The binding site on this phage gp6-like head-tail connector protein posed a problem of mixed chemistry. Its helices presented a greasy surface of tryptophan, methionines, leucine and alanines, interrupted by positively charged arginines and a lysine, with loop backbone alongside. A nanobody had to cover the nonpolar parts while leaving the polar groups either a partner or access to water.

Target sequence: MRLVTPATEEPVTVVAARRWARVDEGELDENVALCIQAAREKAEHTTGRRFITQTWAIAVKAGQRVVLHDLMPVQSVTLGGEAVDIEEGLPAEVVVPADGELRVTCGYGNAATVPAGIKMWIMQRLGYYLENRQALLHAMGSGQQLEPPRDFVDGLLDPYLIPRC

Starting nanobody: DVQLVESGGGLVQAGGSLRLSCAASGFTISDYLMYWGRQAPGKGREWVSGISYGDNPAAYASSVKGRFTISRDNAKNTLYLQMNNLKPEDTALYYCARFDPNAEDEADVEYWGQGTQVTVSS

All structures and effects described here were model predictions, untested by experiment. Residues are numbered sequentially along each chain, not by an antibody scheme.

At the start, the nanobody's third binding loop, CDR3, lay across the target from Pro11 to Trp20 and reached Lys119 and Met123. CDR2 met target Ala116, Leu156, Pro159 and Tyr160, while CDR1 touched target Trp20 and Met120. Each trial applied one or more swaps to the baseline, meaning the best nanobody so far.

## Trial 1: Positions 101 and 109

Swapping Pro101 to Phe and Val109 to Leu was predicted to be deleterious. In the baseline, Pro101 nestled against target Val12, Lys119 and Met123 and shared a backbone hydrogen bond with Thr13, while Val109 rested on target Val15, Ala16 and Arg19. The variant could not be placed reliably on the target. Both new side chains were larger, so crowding was plausible, but neither could be singled out.

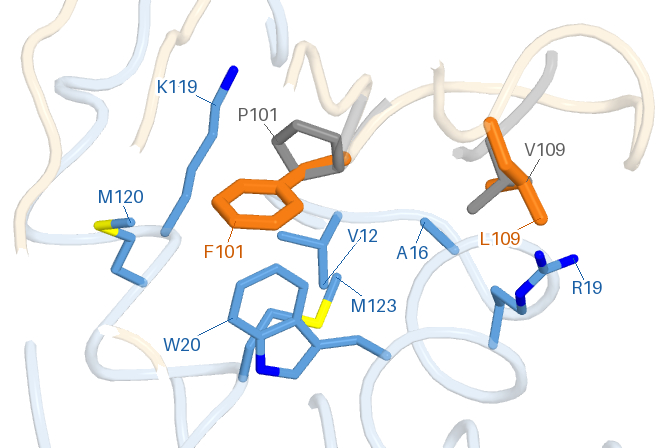
Pro101 to Phe and Val109 to Leu, with old side chains in gray, new ones in orange, and target residues including Val12, Arg19 and Met123 in blue. Only one of the repeated predictions is pictured each time, with dashes for its possible hydrogen bonds; the text follows the consensus of the predictions, so the two can differ.

## Trial 2: Positions 56, 101 and 109

Asn56 to Asp, Pro101 to Ile and Val109 to Phe were together predicted to be strongly deleterious. Asn56 had hydrogen-bonded to target Tyr160, and no dependable structure showed what replaced that bond. Losing proline's backbone restraint or adding bulk at 109 may have disturbed CDR3.

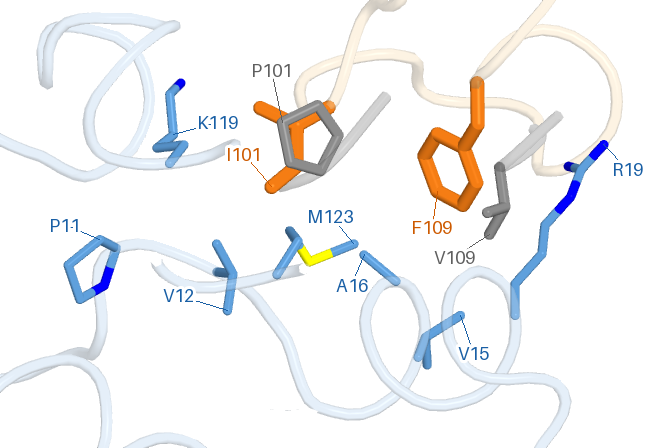
Pro101 to Ile and Val109 to Phe near target Val12, Val15, Arg19 and Met123.

## Trial 3: Position 110

On its own, Glu110 to Tyr was predicted to be deleterious. The glutamate had only grazed target Arg19, yet the variant's placement became uncertain. So faint a contact explained little, although a negative charge near arginines can help without close packing.

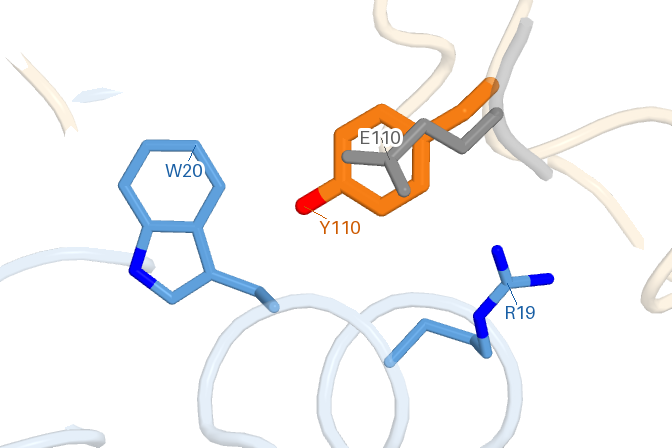
Glu110 to Tyr beside target Arg19 and Trp20.

## Trial 4: Position 109

Val109 to Ala was predicted to be beneficial, and it entered the baseline. Valine had touched target Val15, Ala16 and Arg19, whereas alanine met only Arg19. Less contact thus gave a better result, perhaps because removing the branched side chain let CDR3 settle more comfortably against the helix.

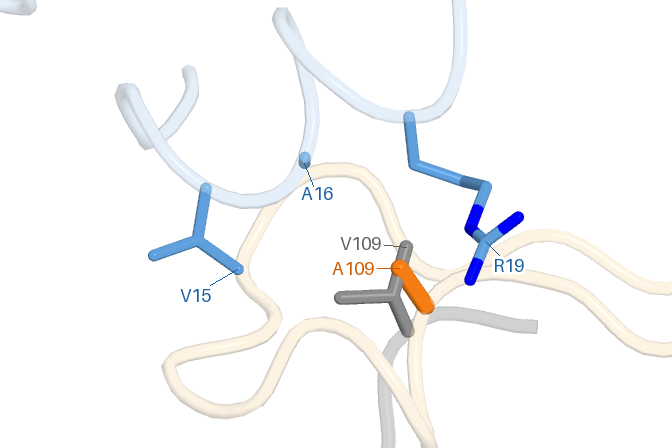
Val109 to Ala with target Val15, Ala16 and Arg19.

## Trial 5: Position 50

The swap of Gly50 to Tyr was predicted to be strongly deleterious. This CDR2 glycine lay just within reach of target Met120, and the tyrosine variant had no trustworthy binding geometry. A light contact need not mean an empty pocket, and there was probably too little room for an aromatic ring.

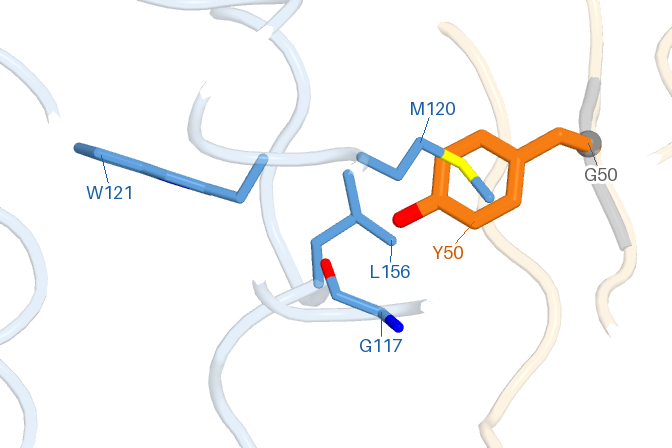
Gly50 to Tyr, overlaid on the baseline pose, with target Met120, Trp121 and Leu156.

## Trial 6: Positions 53, 101 and 105

Combining Tyr53 to Trp, Pro101 to Phe and Asp105 to Asn was predicted to be deleterious. Trp53 lay against target Ala116 and Lys119 but lacked tyrosine's hydrogen bond to the lysine. Phe101 kept proline's contacts and added target Met120, while position 105 still only brushed target Val15.

Elsewhere, nanobody Trp47, Pro57 and Ala59 lost touch with target Trp20, Pro159 and Leu156, respectively. The larger rings may have gained local contact at the expense of the overall fit.

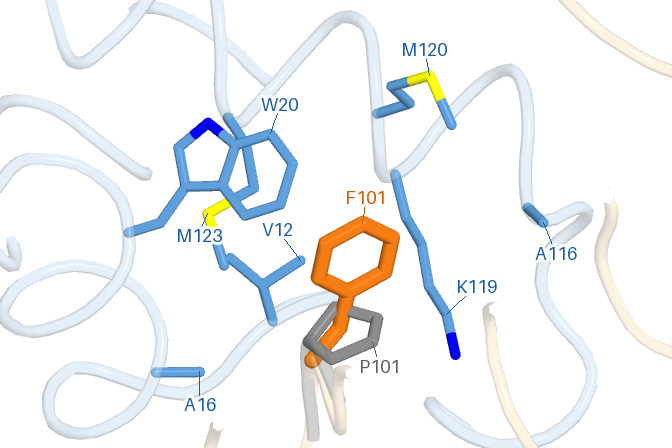
Pro101 to Phe among target Val12, Lys119, Met120 and Met123.

## Trial 7: Positions 56 and 110

Asn56 to Asp with Glu110 to Asp was predicted to be neutral, so the baseline stood. Position 56 traded its hydrogen bond to target Tyr160 for one to the backbone of Ala116. Glu110, which by now leaned on target Arg19 and formed a salt bridge with Arg22, gave way to an aspartate that both touched and paired with Arg19. These looked like even exchanges, though opposing effects could also have cancelled.

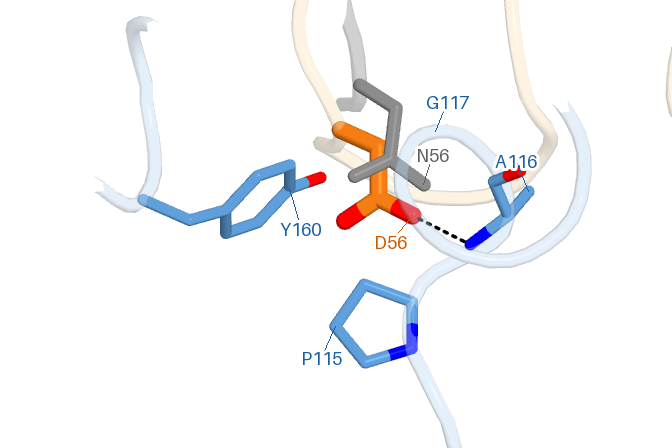
Asn56 to Asp near target Ala116, Gly117 and Tyr160.

## Trial 8: Positions 99 and 103

Changing Phe99 to Gln and Ala103 to Val was predicted to be strongly deleterious. Phe99 had spanned target Ala16, Arg19, Trp20 and Met123, and the backbone of Ala103 had hydrogen-bonded to target Thr13. No reliable complex emerged. Polar glutamine was probably a poor substitute for a ring on this largely nonpolar patch, but valine could also have crowded the backbone bond.

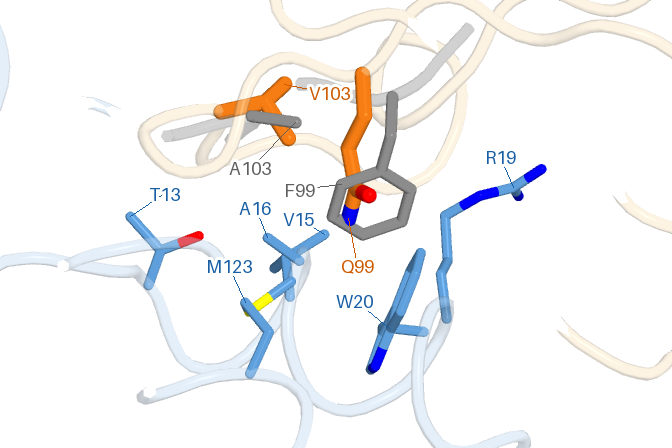
Phe99 to Gln and Ala103 to Val with target Thr13, Ala16, Trp20 and Met123.

## Trial 9: Positions 100 and 106

The pair Asp100 to Tyr and Glu106 to Trp was predicted to be strongly deleterious. Asp100 had skimmed target Ala16, and Glu106 had lain against target Arg19. The new contacts could not be established. Trading acids for large aromatics removed negative charge near an arginine and may also have reshaped CDR3.

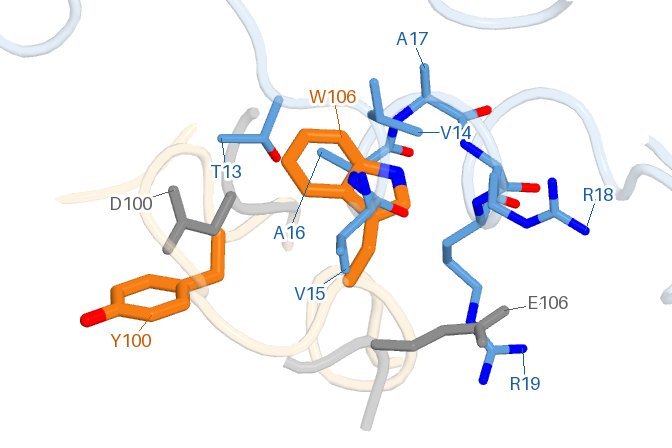
Asp100 to Tyr and Glu106 to Trp, overlaid on the baseline pose, near target Val15, Ala16 and Arg19.

## Trial 10: Positions 59, 99 and 102

Together, Ala59 to Lys, Phe99 to Arg and Asn102 to Ala were predicted to be strongly deleterious. Ala59 had touched target Leu156, while Asn102 had met target Ala111 and hydrogen-bonded to Lys119 and the Pro11 backbone. The variant's position was unresolved. It brought positive charges to nonpolar contacts and removed a hydrogen-bonding side chain, any of which might have been costly.

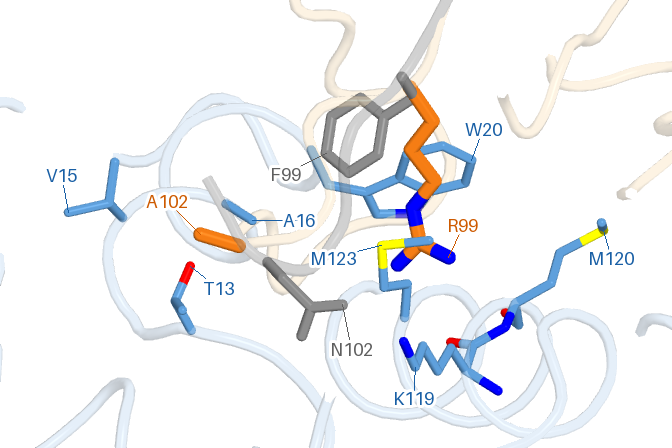
Phe99 to Arg and Asn102 to Ala, overlaid on the baseline pose, with target Trp20, Lys119 and Met123.

## Trial 11: Positions 56 and 59

Asn56 to Asp with Ala59 to Val was predicted to be beneficial, and both swaps joined Ala109 in the baseline. Asp56 kept the hydrogen bond to target Tyr160, added one to the Gly117 backbone and fitted closely against both residues. Val59 met target Leu156, as alanine had.

A carboxylate suits backbone NH and tyrosine hydroxyl donors, and valine offers leucine more nonpolar surface. Asp56 had also appeared in a neutral pair, which hinted at a role for Val59, but neither swap was tested alone.

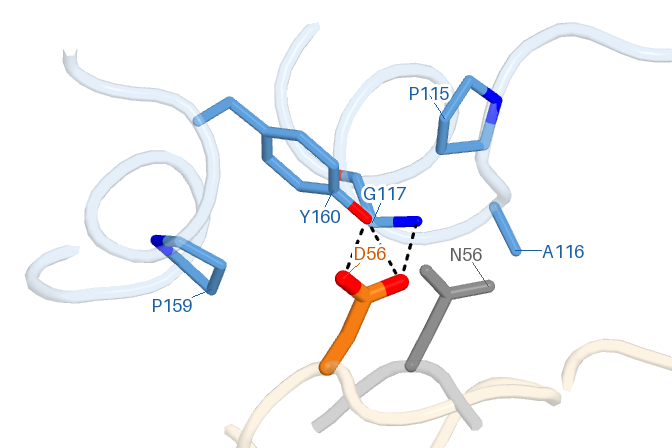
Asn56 to Asp beside target Gly117, Pro159 and Tyr160.

## Trial 12: Positions 33 and 100

Swapping Leu33 to Gly and Asp100 to Tyr was predicted to be strongly deleterious. Leu33 in CDR1 had covered target Met120, something glycine has no side chain to do. With no credible structure for the variant, and with Tyr100 already part of a poor result in trial 9, the loss could not be assigned to the leucine alone.

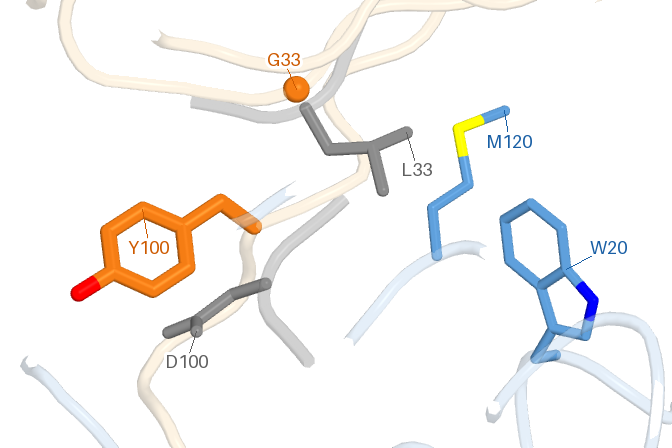
Leu33 to Gly and Asp100 to Tyr, overlaid on the baseline pose, with target Trp20 and Met120.

## Trial 13: Positions 31, 57 and 102

Asp31 to Ser, Pro57 to Leu and Asn102 to Gln were jointly predicted to be beneficial, and all were carried forward. Position 31 had no lasting target contact before or after. Leu57 retained target Pro159 and also reached Leu156. Gln102 kept the contact with target Ala111 and the hydrogen bond to Lys119, but gave up the bond to Pro11.

Other nanobody residues changed partners too. Asp55 gained hydrogen bonds to target Tyr160 and the Gly117 backbone, Glu110 settled against target Arg19, and Trp47 parted from target Trp20. A better-seated CDR2 was a plausible explanation, though the credit belonged to the swaps as a group.

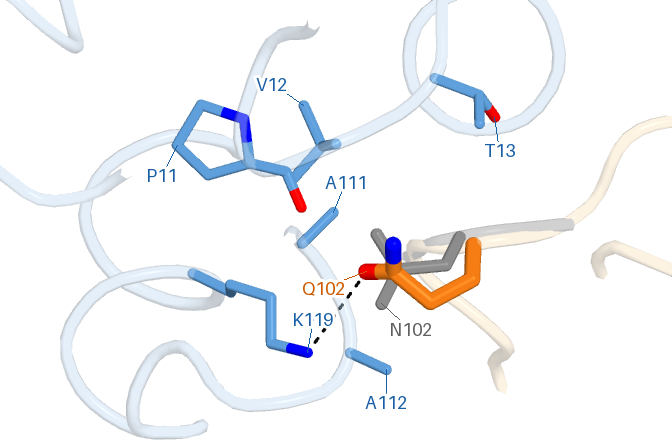
Asn102 to Gln near target Pro11, Ala111 and Lys119.

## Trial 14: Positions 53 and 99

Tyr53 to Ile alongside Phe99 to Tyr was predicted to be strongly deleterious, and the complex was poorly defined. Isoleucine could not reproduce the hydrogen bond from Tyr53 to target Lys119. At 99, the added hydroxyl may have lacked room or a partner near target Trp20 and Met123. Either change could have been responsible.

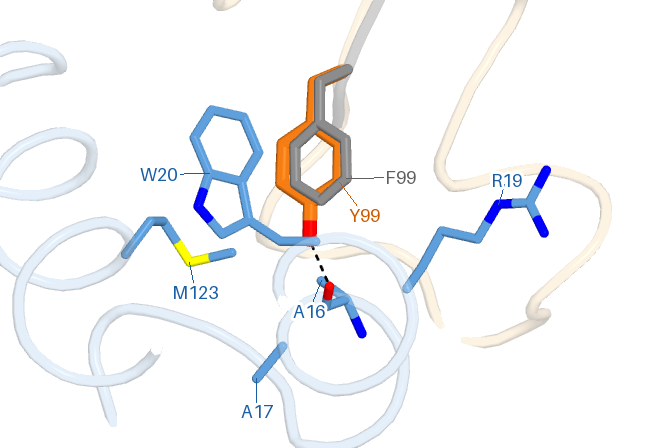
Phe99 to Tyr among target Ala16, Arg19, Trp20 and Met123.

## Trial 15: Positions 103, 109 and 110

The combination of Ala103 to Ser, Ala109 to Glu and Glu110 to Trp was predicted to be strongly deleterious. In the baseline, Ala103 bonded through its backbone to target Thr13, Ala109 touched target Arg19, and Glu110 formed salt bridges with target Arg19 and Arg22. The variant found no convincing fit. Tryptophan could not make those salt bridges, and an acid at 109 did not rescue the set, perhaps because space there was tight.

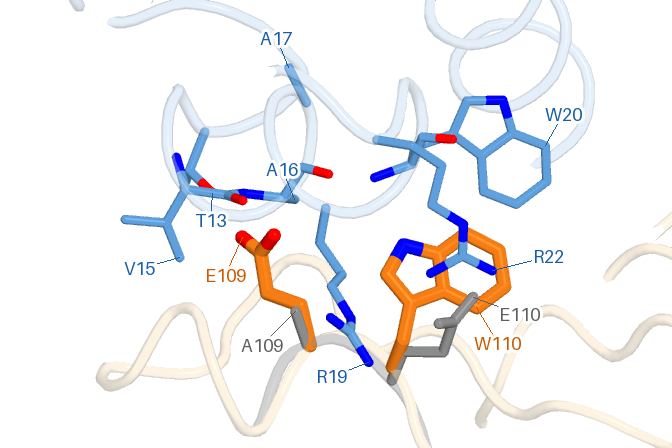
Ala109 to Glu and Glu110 to Trp, overlaid on the baseline pose, near target Ala16, Arg19 and Arg22.

## Trial 16: Positions 53, 104 and 109

Changing Tyr53 to Trp, Glu104 to Lys and Ala109 to Leu was predicted to be strongly deleterious. Trp53 stayed on target Ala116 without the hydrogen bond to Lys119. Lys104, like the glutamate, hardly met target Val15, and Leu109 reached target Ala16 as well as Arg19.

Nanobody Trp47 regained target Trp20, but Asp55 lost its bond to target Gly117 and Glu110 its salt bridge with target Arg22. Added bulk may have displaced these polar contacts, and the charge reversal at 104 may have contributed.

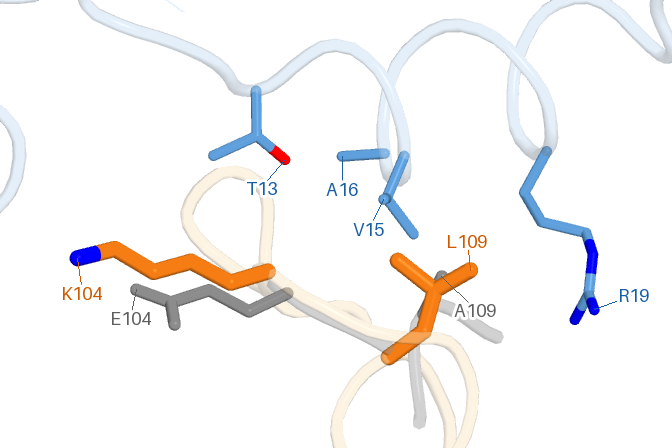
Glu104 to Lys and Ala109 to Leu beside target Val15, Ala16 and Arg19.

## The resulting nanobody

The best design came from trial 13 and was predicted to be far better than the start. It carried Asp31 to Ser, Asn56 to Asp, Pro57 to Leu, Ala59 to Val, Asn102 to Gln and Val109 to Ala, and its interface was modelled with confidence.

Final sequence: DVQLVESGGGLVQAGGSLRLSCAASGFTISSYLMYWGRQAPGKGREWVSGISYGDDLAVYASSVKGRFTISRDNAKNTLYLQMNNLKPEDTALYYCARFDPQAEDEADAEYWGQGTQVTVSS

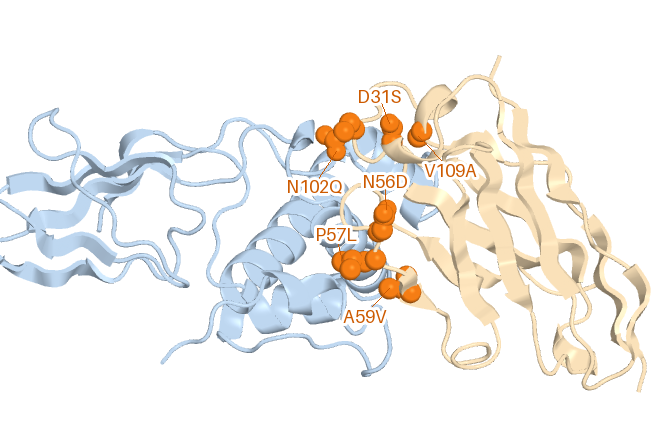
The whole final complex, with the target in pale blue, the nanobody in pale orange and side chains that differ from the start as orange spheres.

## What this target wants from a binder

The predictions favored a nonpolar core, with nanobody Phe99 against target Trp20 and Met123, Pro101 beside target Val12, and Leu33 on target Met120. Medium-sized aliphatic side chains at 57 and 59 extended that cover over target Leu156 and Pro159. At 109, facing target Arg19, a small alanine was preferred, the only gain traced to a single swap.

Around this core, the favored design matched the target's polar groups. Tyr53 and Gln102 hydrogen-bonded to target Lys119, Tyr35 to target Arg22, and the backbone at 101 and 103 to target Thr13. An acid at 110 paired with the target's arginines. A CDR2 aspartate served target Gly117 and Tyr160, a role held in the final model by Asp55 rather than Asp56.

The predictions argued most directly against tyrosine at 50 or 110. Evidence from combined swaps also discouraged replacing Tyr53, Phe99 or Pro101, enlarging position 109, or trading CDR3 acids for aromatic or positive side chains. Extra contact from a bigger residue was not favored when it came with losses elsewhere in the interface.